Researcher: The target is a C-type lectin domain-containing protein from Diabrotica. The site combines its hydrophobic N-terminal stretch with a helix further along the chain, and the binder is an 85-residue minibinder.

Target sequence: MTNTNSVFLFLCVLIWKENPVEGNKNLPGNLITFGDSQYFIADIFHGCWWEAWAHCKSLNMNLVSIESEQENNFLYQKMKERYGNGPEYGFWTAGAKEQNRWVWKNTGRPITYYNWYPNQPDNTGSRIEMIYNGLTGLRWKALYEHYIGLRAVCEIGL

Starting binder: DDDDLPPVQLEKMSDADLVTYMMRFRALRRAFWEYLAAKKTSGARARAAHAELLRRFDEAFGSDDLKPFFSKRFVRANRGFLESL

Predicted starting complex, target first:
């Protein structure tokens, strides 16, 4: 480790200029439902993958796993209702690379449905972000787990 | 060797430890922004906010429950930086 790692705390503090509500807020009226799952789009939250994981856990939920095209399309439509044709937004998912395989980390199950951007995944990222684009869809990239500034989607099974 | 460790070993924490870490880190961040704001107003407020900032740092990084997950070099360097403010 070098002096660069000694300033990591300082940078994390500066990046978080907002004072968001703590992640233990109950949100029953803000949940959206598809099949046997409920979802919370945590667009006030911003953080790295581990912080997003902990944020969903603090709500008694999990980072989202996207197991079908139907699920991906559902979330896209809900985001389109919320954001329209606005700028792109990135959201952490439970997707993680473990032992050279992509899994949904909450369940450990192998990922079988993918919605990657062209030329994805690359070899530099070990987590899956999904990127909302109001014109092109909700597509995925591999991203560095300590990248700060993504939102999150949480999910709980009924 | 501590010098080869990442600053914070998030991947080794349990879910409960990660939630505890995130809540303490958010409180620390809030104390840092309150210190910056207080510094613009008066010396007495700045000194009180600075003391609270150090207390929150020690709570987040110096408590026995999470301490093993942090690089000692990282904690020492950042504690020193905050003390110097």
């Amino acid at each position: 480790m070098t002096n660069t790692n000694s300033v990591f705390l300082f940078l994390c503090v500066l990046i978080w200029k907002e004072n968001p509500v703590e992640g233990n807020k109950n949100l029953p009226g803000n949940l959206i439902t598809f099949g046997d799952s409920q979802y919370f789009i945590a667009d006030i939250f911003h953080g790295c993958w581990w912080e997003a994981w902990a944020h969903c856990k603090s709500l008694n939920m999990n980072l989202v796993s996207i197991e079908s095209e139907q699920e991906n399309n559902f979330l896209y439509q809900k985001m389109k209702e919320r954001y329209g044709n606005g700028p792109e937004y990135g959201f952490w998912t439970a997707g993680a690379k473990e032992q050279n395989r992509w899994v949904w980390k909450n369940t450990g199950r192998p990922i079988t449905y993918y919605n990657w951007y062209p030329n994805q995944p690359d070899n530099t990222g070990s987590r899956i972000e999904m990127i909302y684009n109001g014109l092109t869809g909700l597509r995925w990239k591999a991203l560095y787990e300590h990248y700060i500034g993504l939102r999150a989607v949480c999910e709980i099974g009924l | 060797d501590d010098d080869d460790l990442p600053p914070v070993q998030l991947e080794k924490m349990s879910d409960a430890d990660l939630v505890t870490y995130m809540m303490r880190f958010r409180a620390l961040r809030r104390a840092f922004w309150e210190y910056l704001a207080a510094k613009k107003t008066s010396g007495a407020r700045a000194r009180a906010a600075h003391a609270e900032l150090l207390r929150r740092f020690d709570e987040a990084f110096g408590s026995d429950d999470l301490k093993p997950f942090f690089s000692k070099r990282f904690v020492r360097a950042n504690r020193g930086f905050l003390e110097s403010l």

How is each step judged?

Modeller: Against the working design, meaning the best variant so far. All structures and outcomes come from computer modelling and scoring of the interface, not from measurement.

Researcher: What comes of D2E/L5F, in the binder's opening loop?

Modeller: The score is essentially unchanged, so the start remains the working design. Neither acid at position 2 keeps a contact with the target. Binder Leu5 only grazes target Met1, and the larger phenylalanine finds no lasting partner.

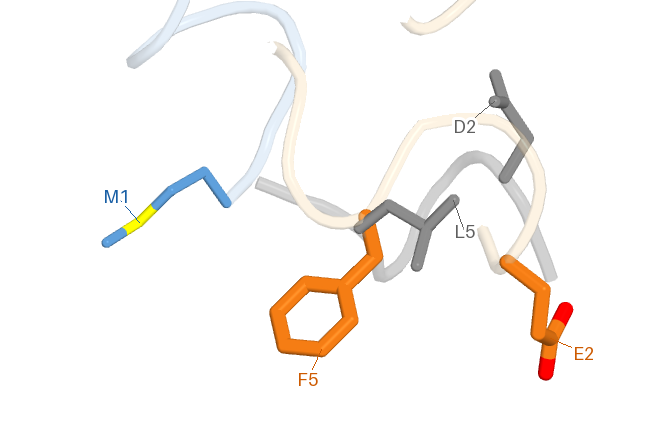
D2E/L5F with target Met1, showing old side chains in gray, new ones in orange and target residues in blue. Here and below, any dashes link polar atoms that lie close in one sampled model; the text counts only contacts that most of the models share.

Researcher: And L18W, in the first helix?

Modeller: It underperforms in silico and is dropped. Binder Leu18 rests against target Trp50, whereas the variant cannot be placed reliably on the target. A bulky indole may not fit where the leucine does.

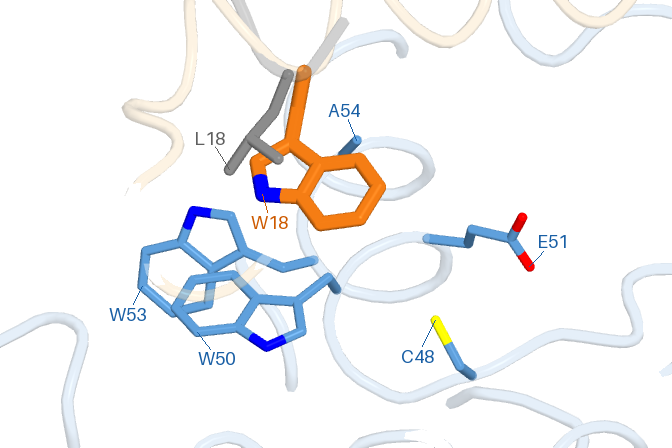
L18W overlaid on the earlier design's pose, with target Trp50, Glu51, Trp53 and Ala54.

Researcher: How does D15P, near the start of that helix, fare?

Modeller: It is expected to be a weaker binder, so Asp15 stays. That aspartate hydrogen-bonds to target Trp53 and lies against target Lys57, forming a salt bridge. Proline has neither the charge nor a polar side chain, which may be why no dependable binding arrangement emerges.

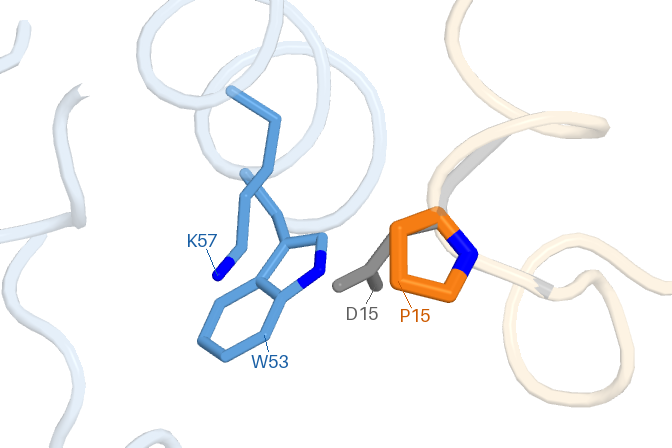
D15P superimposed on the earlier pose, beside target Trp53 and Lys57.

Researcher: What about R26V, further along the helix?

Modeller: That replacement is inferior by the score and is set aside. Binder Arg26 leans on target Phe45, and with valine the binder's placement becomes uncertain. Valine is short and less suited to helices, and either property could contribute.

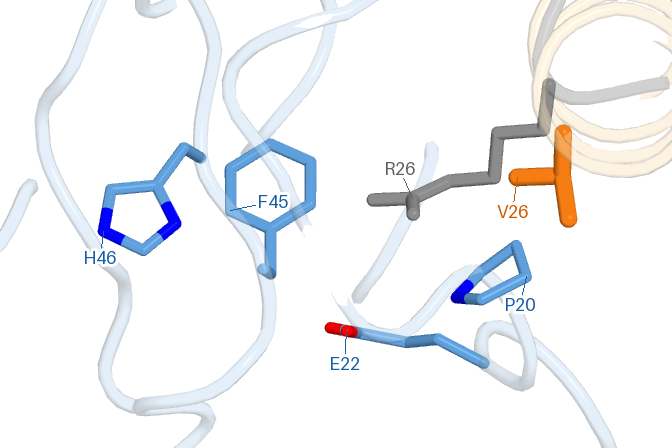
R26V with target Pro20, Glu22, Phe45 and His46.

Researcher: Back in the opening loop, what does P6A do?

Modeller: It scores about level and is not adopted. Binder Pro6 brushes target Met1, while alanine has no persistent contact. Binder Leu18 picks up target Ala54, with no evident net benefit. The proline ring seems dispensable here.

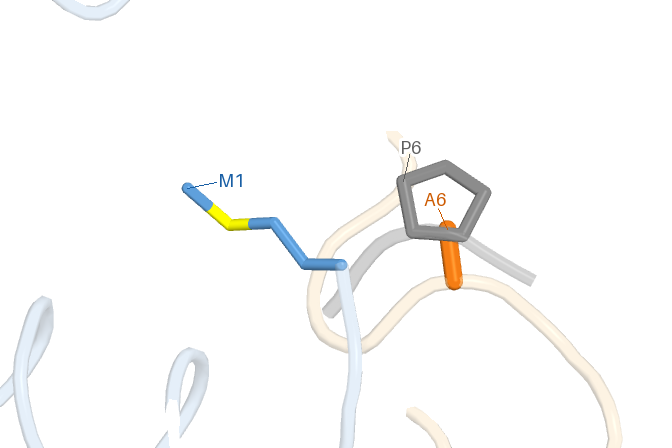
P6A near target Met1.

Researcher: And N78H, in the third helix?

Modeller: Predicted binding is much the same, so Asn78 remains. The asparagine skims target Ser6, Val7 and Phe10. Histidine settles against them and hydrogen-bonds to the Ser6 backbone, so the contacts alone don't explain the flat result.

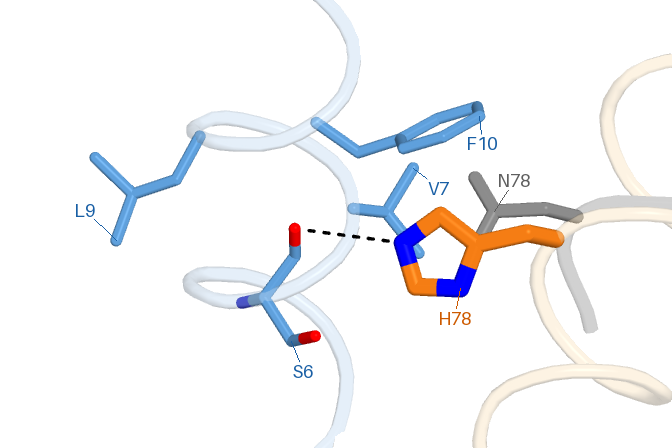
N78H among target Ser6, Val7, Leu9 and Phe10.

Researcher: D15I/R73V changes the first and third helices together. What happens?

Modeller: The pair underperforms in silico and is discarded. No trustworthy pose is found. Isoleucine cannot reproduce the polar bonds from binder Asp15 to target Trp53 and Lys57, while binder Arg73 hardly reaches target Asn3. That makes position 15 the likelier cause, though this step doesn't separate the two.

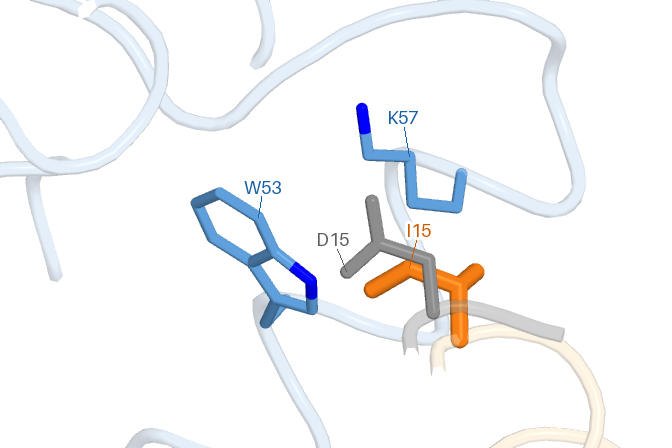
The D15I replacement with target Trp53 and Lys57.

Researcher: How about D15Q/N78E?

Modeller: Weaker binding is expected, and neither replacement is kept. The complex is again too uncertain to read. Glutamine can form hydrogen bonds but lacks the charge to pair with target Lys57, and glutamate at 78 would put a charge beside the target's hydrophobic Val7 and Phe10. Either could be costly.

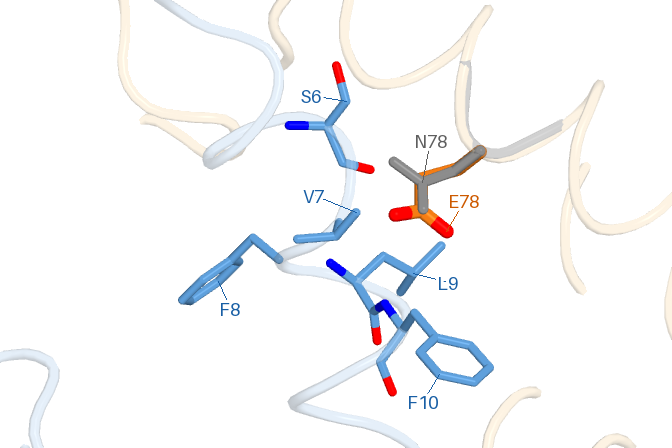
N78E overlaid on the earlier pose, with target Ser6 through Phe10.

Researcher: What does D15Y give on its own?

Modeller: A variant that is inferior by the score, so the start is still the working design. With tyrosine there is no reliable placement. Its large neutral ring is probably a poor substitute for a compact carboxylate between target Trp53 and Lys57.

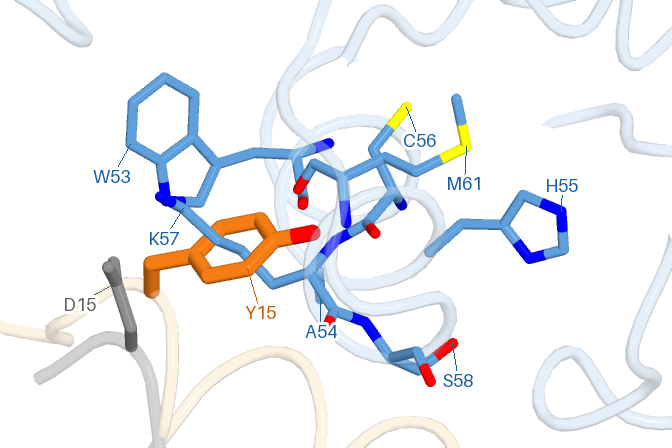
D15Y set onto the earlier pose, with target Trp53 through Ser58 and Met61.

Researcher: And W33R, later in the first helix?

Modeller: It makes little difference in silico, and Trp33 is retained. The tryptophan lies against target Trp16 and Lys17, while arginine makes only glancing contact along target Leu14 to Glu18. Binder Phe32 gains packing with target Leu11, which might offset the loss.

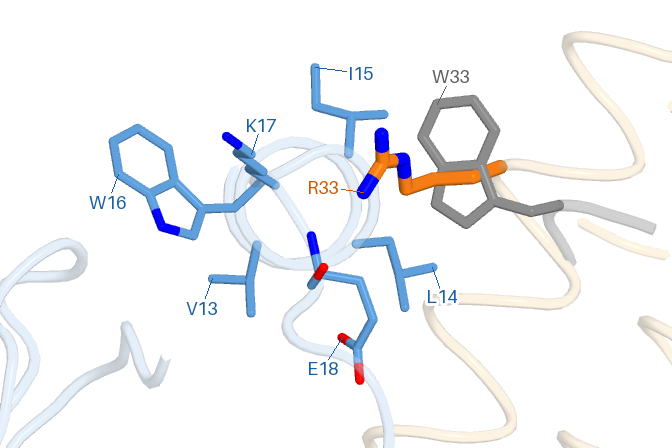
W33R alongside target Val13 through Glu18.

Researcher: What is the result for N78W?

Modeller: It outperforms the start in silico and becomes the working design. Where asparagine makes only light contact, binder Trp78 presses against target Val7 and Phe10 and hydrogen-bonds to target Ser6, including its backbone. Nearby, binder Arg73 gains hydrogen bonds to target Asn3 and the Met1 backbone, and binder Phe74 meets that methionine.

Histidine reaches the same partners as Trp78 without a gain, so the indole's broader hydrophobic face may be what matters, perhaps by seating the third helix more fully.

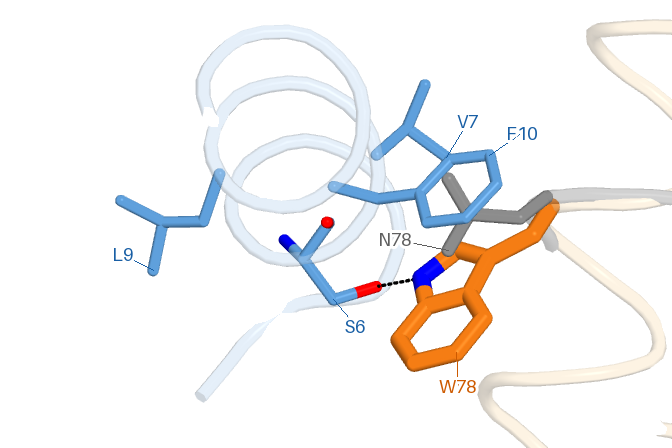
N78W with target Ser6, Val7, Leu9 and Phe10.

Researcher: On that background, how does M22Y/F25L in the first helix do?

Modeller: It is superior by the score, and both replacements carry forward. Binder Met22 contacts target Glu51 and Ala54. Tyr22 keeps those, extends to target Phe45 and His55, and hydrogen-bonds to the histidine. At position 25, leucine keeps phenylalanine's contact with target Val13 but gives up Leu14. Binder Arg26 gains hydrogen bonds to the backbone of target Asn19 and Pro20, while binder Arg29 loses its bond to the backbone of target Trp16.

A ring with a polar tip plausibly suits this mixed aromatic and polar patch, but the credit belongs to the pair, since neither is tested alone.

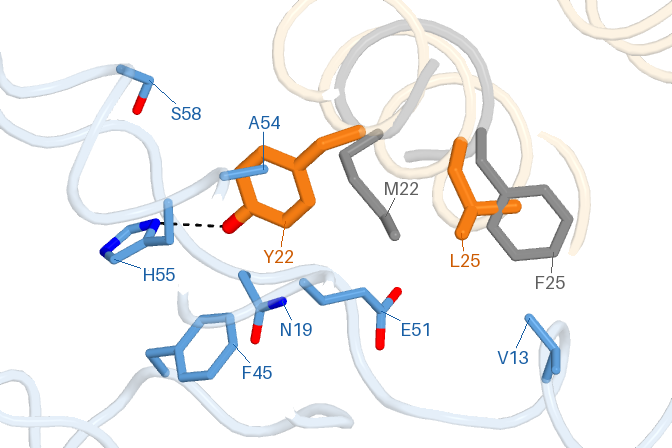
M22Y/F25L with target Val13, Phe45, Glu51, Ala54 and His55.

Researcher: F32Y/F61Y adds hydroxyls in the first and second helices. With what effect?

Modeller: The two designs are comparable in silico, so both phenylalanines stay. Binder Tyr32 holds on to target Leu14 but not Leu11, and position 61 loosens from packing against target Phe10 to a faint touch. Other contacts shift both ways: binder Arg26 gains a salt bridge with target Glu18, for example, while binder Arg73 loses its hydrogen bond to target Asn3. The hydroxyls appear to add nothing beside these nonpolar partners.

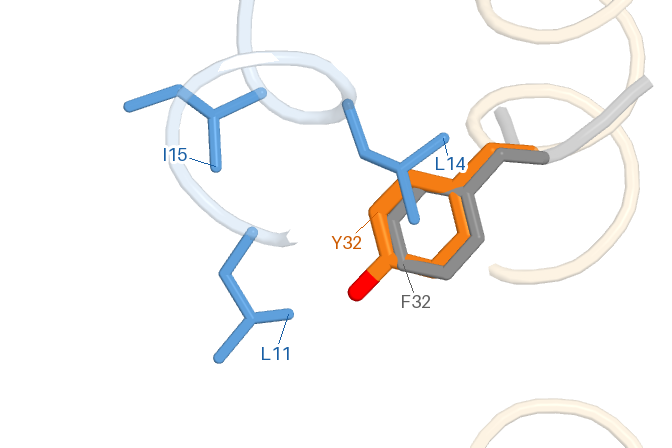
The F32Y replacement with target Leu11, Leu14 and Ile15.

Researcher: What does D15P do in the current working design?

Modeller: It underperforms by a wide margin in silico and is rejected. Binder Pro15 sits against target Trp50, and the aspartate's links to target Trp53 and Lys57 are gone. Binder Leu10 and Glu11 leave Trp50, and binder Val19 leaves Lys57. Instead, Leu10 meets target His146, and binder Tyr22 meets target Cys48 and Trp50. This rearrangement suggests that Asp15 holds this end of the binder in register.

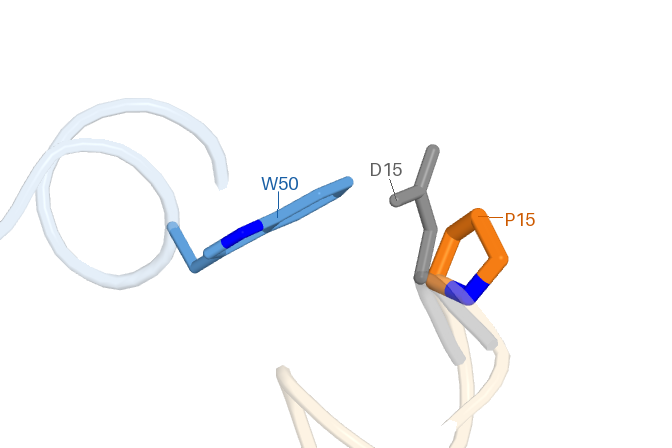
D15P beside target Trp50, with the old binder superimposed on the new pose.

Researcher: And L10F, in the opening loop?

Modeller: This variant is expected to be a stronger binder and takes over as the working design. Binder Leu10 contacts target Trp50, whereas phenylalanine spans both Trp50 and target His146, probably because its flat ring suits those aromatic neighbours. Elsewhere, binder Leu25 gains packing with target Glu51, and binder Arg26 with target Glu18.

The gain comes despite binder Glu11 approaching the like-charged target Glu145, binder Arg30 losing its salt bridge with Glu18, and Arg26 losing its hydrogen bond to the target's Pro20 backbone.

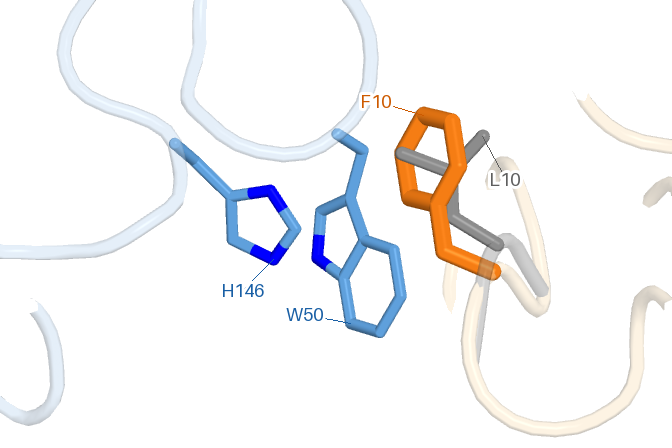
L10F with target Trp50 and His146.

Researcher: How does R29K/F32L, in the first helix, compare?

Modeller: It is roughly tied by the score and is not taken up. Like arginine, binder Lys29 forms salt bridges with target Glu18 and Glu51 and lies against target Val13 and Leu14, though it lacks the hydrogen bond to the Val13 backbone and the packing with Glu18. Leucine at 32 still reaches Leu14, while binder Leu28 and Leu82 lose contact with target Phe10. Preserving the charge and the hydrophobic character seems to be enough.

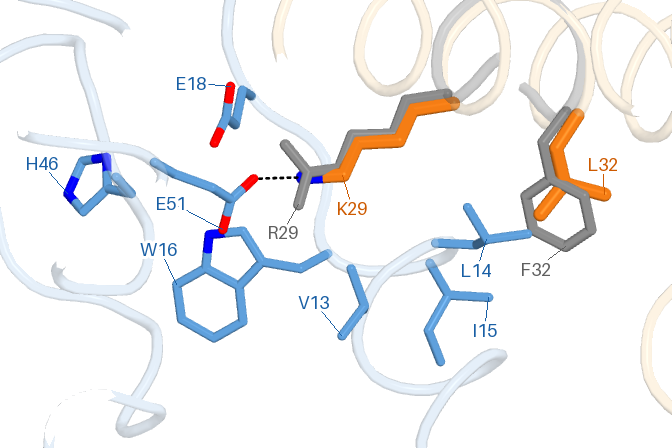
R29K/F32L with target Val13, Leu14, Glu18 and Glu51.

Researcher: Which design is best overall?

Modeller: The one carrying L10F/M22Y/F25L/N78W. It far outperforms the start in silico, and its interface is predicted with confidence.

Its sequence: DDDDLPPVQFEKMSDADLVTYYMRLRALRRAFWEYLAAKKTSGARARAAHAELLRRFDEAFGSDDLKPFFSKRFVRAWRGFLESL

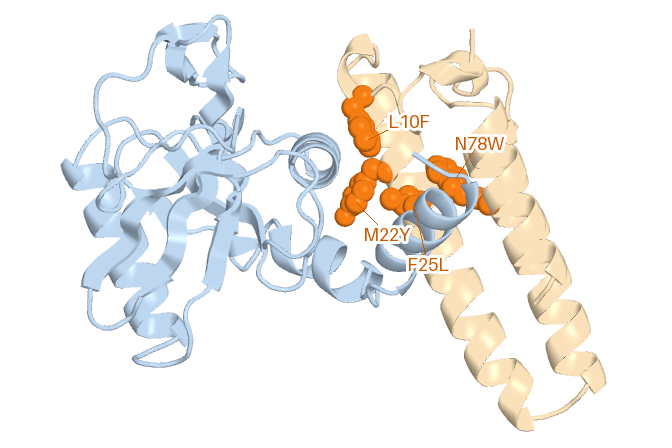
The whole final complex, with the target in pale blue, the binder in pale orange and the side chains of L10F/M22Y/F25L/N78W as orange spheres.

Researcher: So what does this target want from a binder?

Modeller: Around the target helix bearing Trp50, the predictions favor aspartate at binder position 15 for target Trp53 and Lys57, leucine at 18 for Trp50, and phenylalanine at 10 for Trp50 and target His146. They also favor tyrosine at 22, facing target Phe45 and His55, together with leucine at 25.

Along the target's N-terminal stretch, they favor tryptophan at binder position 78, combining hydrophobic contact at target Val7 and Phe10 with hydrogen bonding to Ser6. Binder Leu28, Phe32, Phe57, Phe61, Phe81 and Leu82 extend that nonpolar face, while binder Arg26 and Arg29 pair with target Glu18, and Arg29 also with target Glu51.

The replacements tried at binder positions 2, 5, 6, 29, 32, 33 and 61 are tolerated without predicted benefit. The predictions argue against giving up the aspartate at 15, enlarging 18 to tryptophan, or shortening the arginine at 26 to valine.